Scientist: The target is a putative pyridoxine/pyridoxamine 5'-phosphate oxidase from Actinomycetes: MSAQLPDKLKALLDSPVFVVVATAQPDGSPHASPVWIKRDGDDVLFSTTVDRRKPKNIQHDPRVSVVVVPPDSPYTYAEIRGTAEMTTEGGQELIDELSMKYTGKKYREFNPAAAQDAERLVVRITPRKIVGTL

The starting nanobody, numbered sequentially along its chain, is: QVQLQESGGGLVQPGGSLRLSCAASGFTFSDSQMSWVRQAPGEGREWVSSINSRGEYRYYADSVKGRFTIARDNVKNTLYLLMDSLKSDDTAVYYCAKHTLTSLGFPIFKYWGQGTQVTVSS

In silico complex, binder last:
């Protein structure tokens, strides 16, 4: 039951675009913050660690919203509504790939404090509905 | 005083090739990640390709993979886009852009060149 991403949205997601992911807390209140993302086919991947709020929220309720805002178009956006699954497999590889995409450096070079991070997770978001003004 | 100057555009037939250049000055080019971005008439800007400062990591929009090659010469402070197998959909003004990294680790494209026109038509 996944949705296919339009070509224009795929191109945007492949760029180092600004993205916010929202999750639902156990009491139903929202949590939203920026993340680095990559596209894998129609799926959106982001990296986090096991001790952060988003993975805890996703374990409780896998529904997520991804808001993508082009940097030079303040009146346009896309929202990807989807469901998230998590794995530790490939976690370090993903954060390094994301860091290269967004900063041009491996993650530990960009953020030396990452040596103290908890175990890395890959979060895979499968789109169910796409809305917005792209 | 960042300056970016694109060149090498022109009129070509489908299947043709072009090489775009971007001369950079006013910053340490070898420390900067760079992108090519294009804008077709009546459309927003579309990211095409990026390259990190040392040229070790290159990535491309799906629409251009296998046809376009991004490259840089850190001695000559020049960014390149080698375009092969051009299609009418590639018609656009092409800009080179210097990444400026925000405190949140997201780049913005604050500095742009004037652009160079690429027109693919039979």
């Amino acid at each position: 039951m996944s949705a296919q991403l339009p070509d224009k949205l795929k191109a945007l997601l492949d760029s180092p675009v600004f993205v916010v992911v929202a999750t639902a807390q156990p009491d139903g209140s929202p949590h939203a913050s920026p993340v680095w993302i990559k596209r894998d086919g129609d799926d959106v991947l982001f990296s986090t660690t096991v001790d952060r709020r988003k993975p805890k929220n996703i374990q409780h309720d896998p529904r997520v919203s991804v808001v993508v805002v082009p940097p030079d178009s303040p009146y346009t956006y896309a929202e990807i509504r989807g469901t998230a699954e998590m794995t530790t497999e490939g976690g370090q590889e993903l954060i390094d790939e994301l860091s290269m995409k967004y900063t041009g450096k491996k993650y530990r070079e960009f953020n030396p404090a990452a040596a103290q991070d908890a175990e890395r997770l890959v979060v895979r978001i499968t789109p169910r509905k796409i809305v917005g003004t792209l | 005083q960042v300056q970016l100057q694109e060149s090498g555009g022109g009129l070509v037939q489908p299947g043709g090739s072009l090489r775009l250049s971007c001369a950079a000055s006013g910053f340490t080019f070898s420390d900067s990640q760079m992108s090519w971005v294009r804008q077709a008439p009546g459309e927003g800007r579309e990211w095409v390709s990026s390259i990190n400062s040392r040229g070790e990591y290159r990535y491309y929009a799906d629409s251009v993979k296998g046809r376009f090659t991004i490259a840089r010469d850190n001695v000559k402070n020049t960014l390149y886009l080698l375009m092969d197998s051009l299609k009418s959909d590639d018609t656009a003004v092409y800009y080179c852009a210097k990444h400026t990294l925000t405190s949140l680790g997201f780049p913005i494209f604050k500095y742009w060149g004037q652009g160079t026109q690429v027109t693919v038509s039979s």

All structures and binding outcomes here are computed predictions, not measurements.

Does Q33→M with L101→F strengthen or weaken the complex?

Colleague: It weakens the predicted complex greatly. In the starting binder, Q33 in CDR1 hydrogen-bonds to the backbone of target G104, and L101 in CDR3 rests against target T103 and F110. Methionine lacks the amide for that bond, and phenylalanine may be too bulky, but the candidate has no reliable pose to confirm either idea.

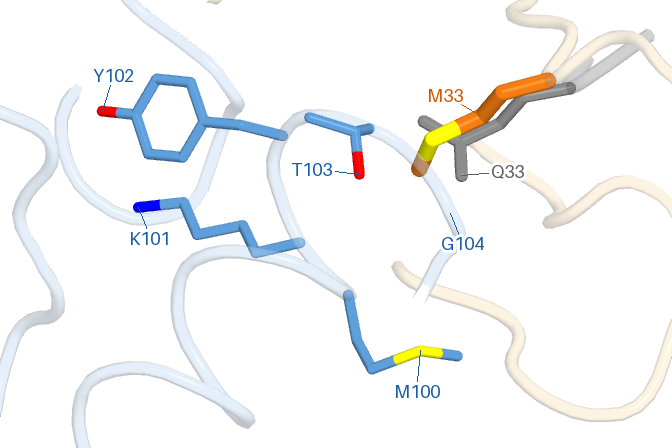
Q33→M beside target M100 to G104, with the old side chain gray, the new one orange and the target's residues blue. In every panel, a dashed line is a polar contact in that particular model; the text goes by what most predictions agree on, which may be fewer bonds.

Scientist: How does predicted affinity change with R54→E and S103→R?

Colleague: It rises, making this the running best. Neither binder position, 54 in CDR2 or 103 in CDR3, touches the target consistently before or after. The redistributed charge might help from a distance, but the contacts don't explain the gain.

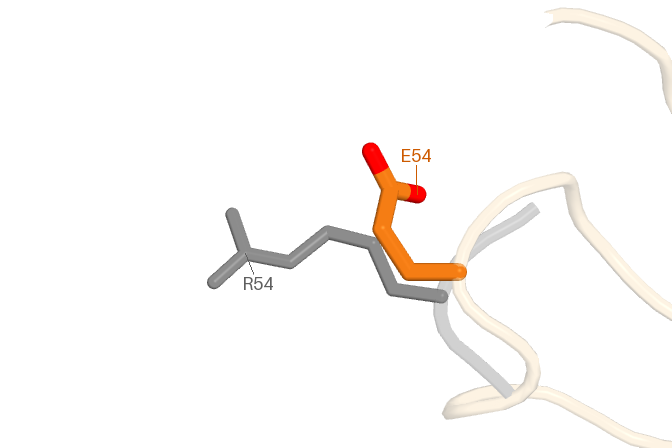
R54→E on the binder, with no target residue near enough to draw.

Scientist: Is a candidate adding N52→Y and L101→G predicted to bind more strongly?

Colleague: No, far more weakly, and it can't be placed with confidence. N52 in CDR2 sits against target G104 and hydrogen-bonds to its backbone, a close approach that may leave no room for tyrosine. Glycine at binder position 101 also removes the side chain that meets target T103 and F110. Either could be responsible.

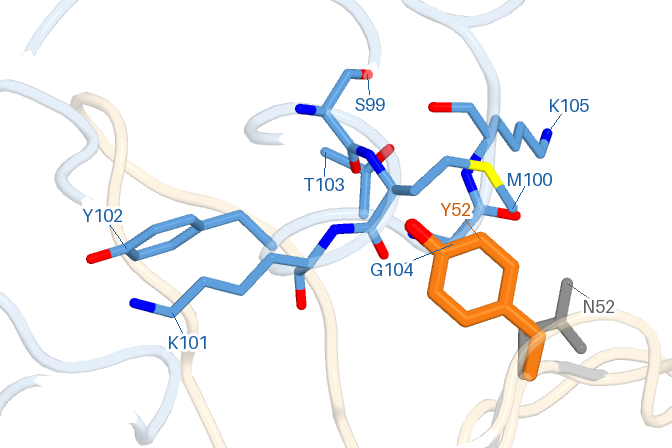
N52→Y laid onto the earlier design's pose, beside target S99 to K105.

Scientist: Do E56→D and Y59→F, both in CDR2, strengthen or weaken the complex?

Colleague: They strengthen it in the prediction, and both carry forward. Binder position 56 has no stable contact either way. Y59 lies against target P16 and K101 and hydrogen-bonds to the K101 backbone; phenylalanine keeps just the packing against K101. The hydroxyl therefore seems dispensable, though neither substitution can take sole credit.

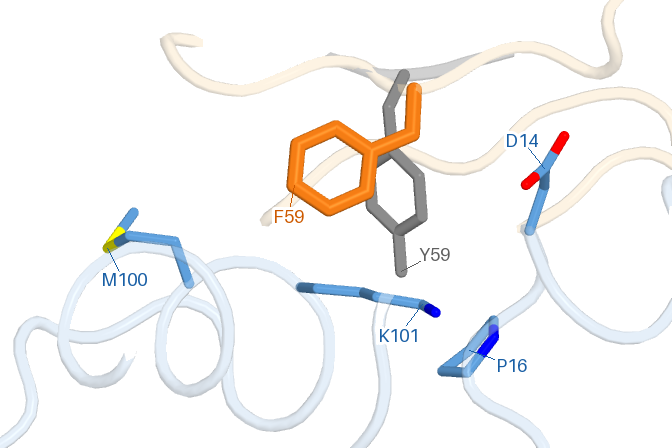
Y59→F with target D14, P16, M100 and K101.

Scientist: Describe the change in predicted affinity from Q33→R with P107→L.

Colleague: It falls steeply, leaving no trustworthy pose. In the running best, Q33 hydrogen-bonds to the backbones of target Y102 and G104 and nestles against T103 and G104. P107 in CDR3 meets target P16 and Y102. Arginine may be too long to reproduce those bonds, while replacing proline may loosen the loop.

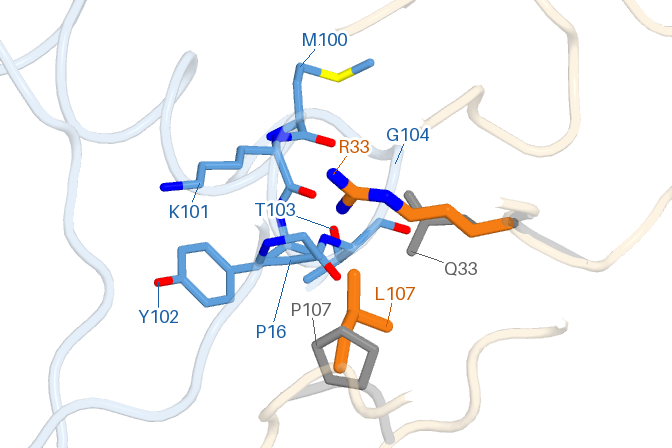
Q33→R and P107→L laid onto the earlier design's pose, with target P16 and M100 to G104.

Scientist: Should we expect stronger binding from N52→P with H99→T?

Colleague: No, predicted binding is much weaker, and the binder's placement is uncertain. Proline has no amide to bond with target G104 and could distort CDR2. H99 in CDR3 only grazes target P16, but that doesn't establish that replacing it is harmless.

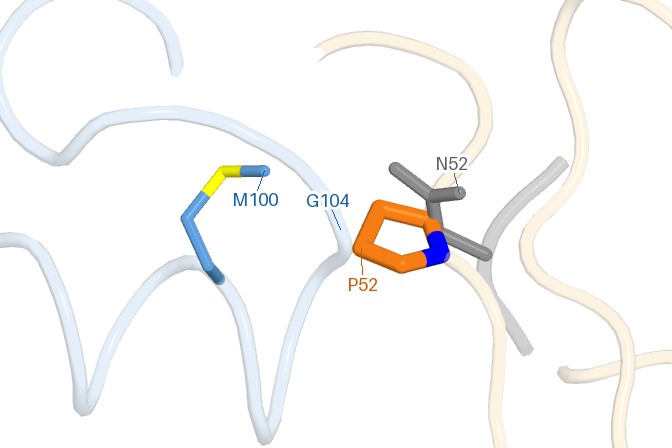
N52→P near target M100 and G104.

Scientist: Does H99→I alone strengthen or weaken the complex?

Colleague: It weakens the modelled complex severely. The faint touch on target P16 disappears, while binder F109 picks up target P71. Such small changes don't explain so large a drop. Histidine may support the shape of CDR3 in a way that branched, nonpolar isoleucine cannot.

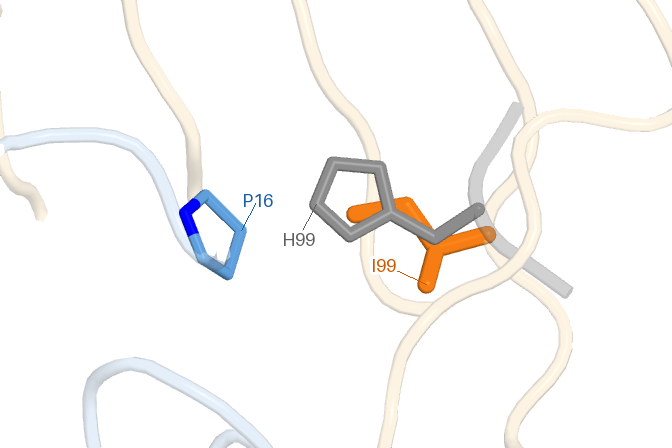
H99→I near target P16.

Scientist: What happens to predicted affinity with Q33→L and F106→M?

Colleague: It drops sharply. Leucine loses both backbone hydrogen bonds and merely brushes the target. F106 in CDR3 fits among target F18, P34, V35, W36 and Y102, a hydrophobic, largely aromatic patch, and methionine reaches all but Y102. Binder H99, P107 and F109 gain packing against target P16, F18 and P71, respectively, which apparently doesn't compensate.

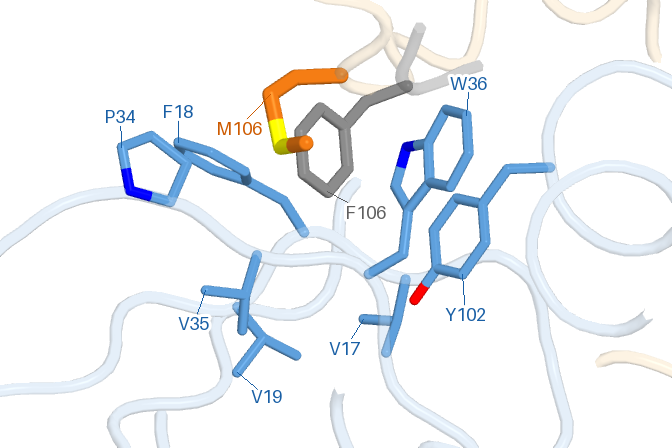
F106→M among target F18, P34, V35, W36 and Y102.

Scientist: Is F106→M paired with Y57→L predicted to bind more strongly than the running best?

Colleague: No, far more weakly. Leucine at 57 in CDR2 preserves tyrosine's contact with target M100, while methionine again misses target Y102. The repetition suggests that a flexible chain is a poor substitute for the ring at 106, although neither candidate isolates that substitution.

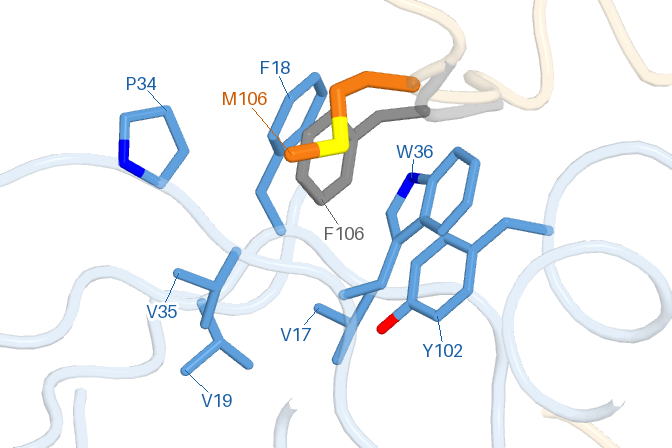
F106→M with target V17 to V19, P34 to W36, and Y102.

Scientist: Does Q33→L with F59→Q strengthen or weaken the complex?

Colleague: The computed complex is much weaker. Binder L33 only skims target K101, Y102 and T103, and its nonpolar side chain cannot hydrogen-bond to the backbone. Binder Q59 still lies against target K101. The visible loss is at 33, but removing the ring at 59 may also cost something.

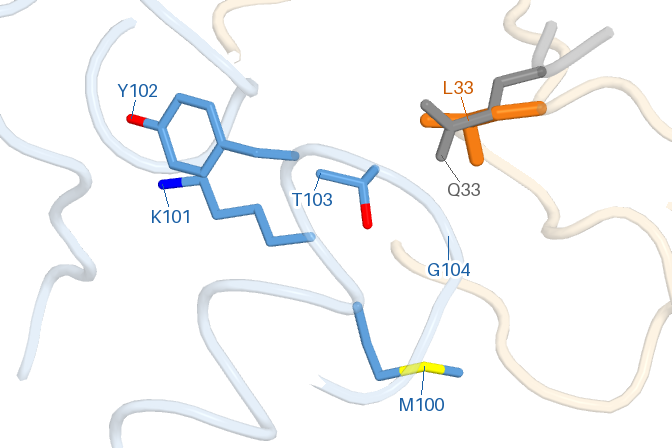
Q33→L beside target M100 to G104.

Scientist: How does S32→Y affect predicted affinity?

Colleague: Predicted affinity rises, and this becomes the running best. This CDR1 position makes no lasting target contact as serine or tyrosine, though binder F109 in CDR3 now meets target P16. The larger side chain may help indirectly by settling the neighbouring loops.

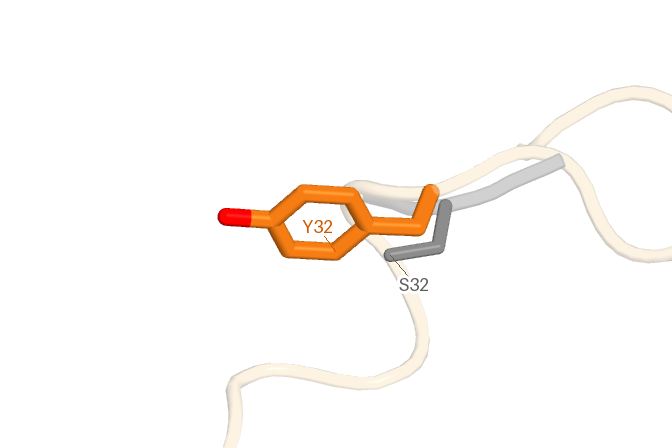
S32→Y on the binder, with no target residue close enough to show.

Scientist: Is the candidate with E54→R and G105→S predicted to bind more strongly?

Colleague: No, much more weakly, with no dependable binding arrangement. G105 in CDR3 hydrogen-bonds through its backbone to target W36, and even a small side chain could crowd that spot or restrict the backbone. The starting binder carries R54 and still adopts a pose, so suspicion leans toward serine, although both may contribute.

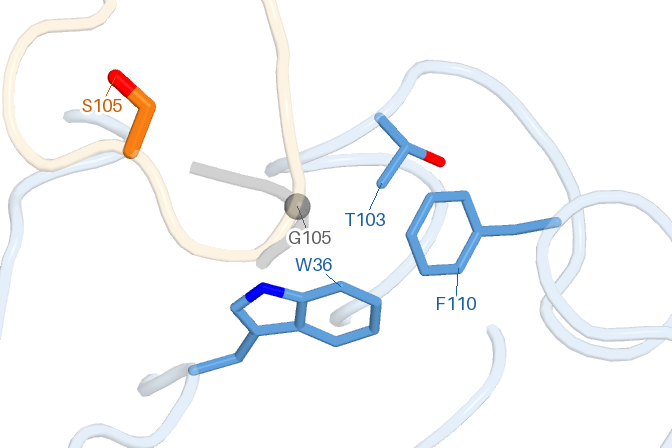
G105→S laid onto the earlier design's pose, with target W36, T103 and F110.

Scientist: Do N52→H and L101→I strengthen or weaken the complex?

Colleague: They are predicted to weaken it drastically, and no convincing pose emerges. In the running best, N52 bonds to target G104 and L101 touches target T103. Histidine remains polar and isoleucine hydrophobic, so exact shape probably matters at one or both positions.

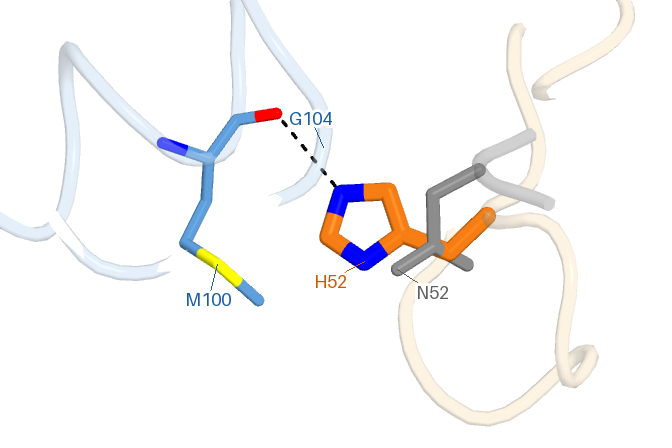
N52→H near target M100 and G104.

Scientist: Describe the change in predicted affinity from F106→I alone.

Colleague: It falls a long way. Isoleucine retains target F18 but loses P34, V35, W36 and Y102, while binder H99 gains packing against target P16. With only one substitution, the inference is firmer: this patch seems to need a broad, flat ring, and hydrophobicity alone is insufficient.

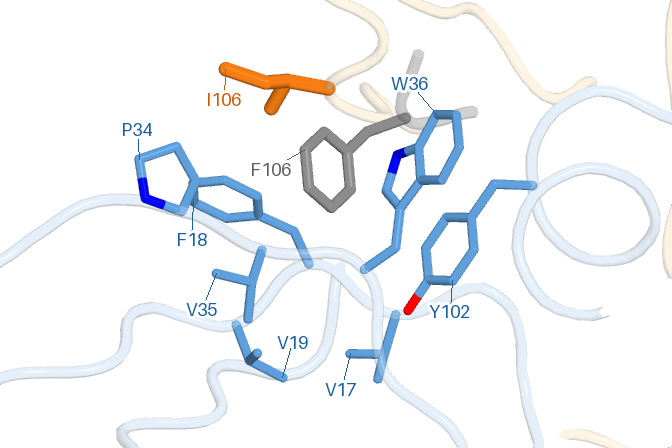
F106→I among target F18, P34, V35, W36 and Y102.

Scientist: Is P107→L by itself expected to give stronger binding?

Colleague: No, predicted binding is far weaker. Leucine keeps target P16 and adds F18, and binder Y111 gains packing and a hydrogen bond with target D72. However, the binder's framework R45 loses its salt bridge to D72, its L101 leaves target T103, and its G105 loses the bond to target W36. Proline's rigid ring probably holds CDR3 in a shape that lets those contacts form together.

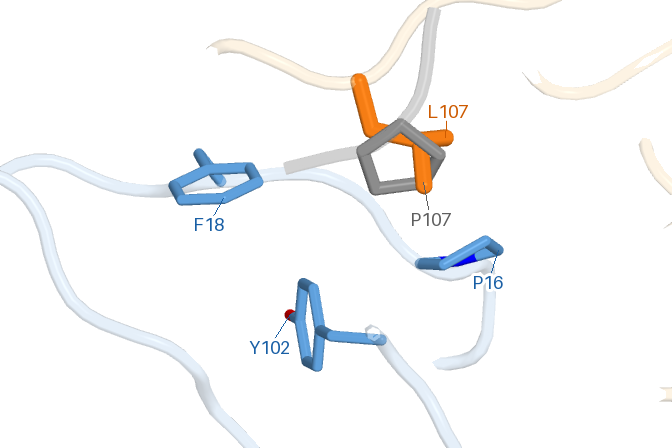
P107→L with target P16, F18 and Y102.

Scientist: Does F59→L with F109→Y strengthen or weaken the complex?

Colleague: It greatly weakens the predicted complex. Both binder phenylalanines touch target P16 in the running best. Afterward, L59 keeps only target K101, and Y109 shifts to target P71. Aromatic rings pack well against proline, so uncovering P16 is a plausible cause, though the two effects can't be separated.

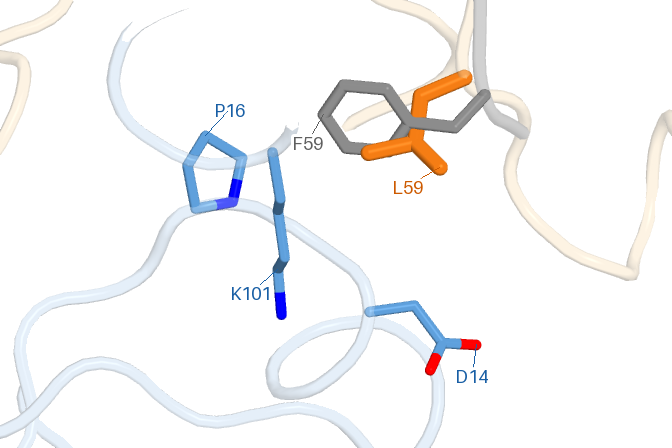
F59→L with target D14, P16 and K101.

Scientist: Which candidate is best overall?

Colleague: The one carrying S32→Y, R54→E, E56→D, Y59→F and S103→R. Its interface is confidently modelled, and it is predicted to bind far better than the start: QVQLQESGGGLVQPGGSLRLSCAASGFTFSDYQMSWVRQAPGEGREWVSSINSEGDYRFYADSVKGRFTIARDNVKNTLYLLMDSLKSDDTAVYYCAKHTLTRLGFPIFKYWGQGTQVTVSS

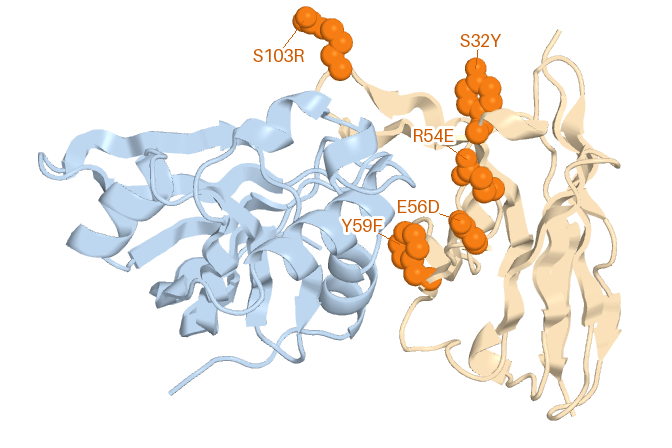
The whole final complex, with the target pale blue, the binder pale orange and side chains that differ from the start as orange spheres.

Scientist: What does this target want from a binder?

Colleague: The predictions favor a CDR3 with phenylalanine at 106 to cover the patch formed by target F18, P34, V35, W36 and Y102. Around it, they favor binder G105 for the backbone bond to target W36, proline at 107 against target P16, leucine at 101 against target T103, and histidine at 99 despite its minimal contact.

The target's backbone at Y102 and G104 appears to suit the amides of binder Q33 and N52. Aromatic binder residues supply further packing: Y57 against target M100, F59 against target P16 and K101, and F109 against P16. Framework W47 meets target D14 and S15, while binder E43, R45 and D62 form salt bridges with target K8, D72 and R39, respectively, though no candidate varies those positions.

The predictions argue most directly against isoleucine at 99 or 106 and leucine at 107. Replacing the amides, G105 or L101, or removing the ring at 57 or 59, also looks risky, although that evidence comes from paired substitutions. The favored candidates preserve this core, keep position 59 aromatic, and otherwise change residues outside direct contact.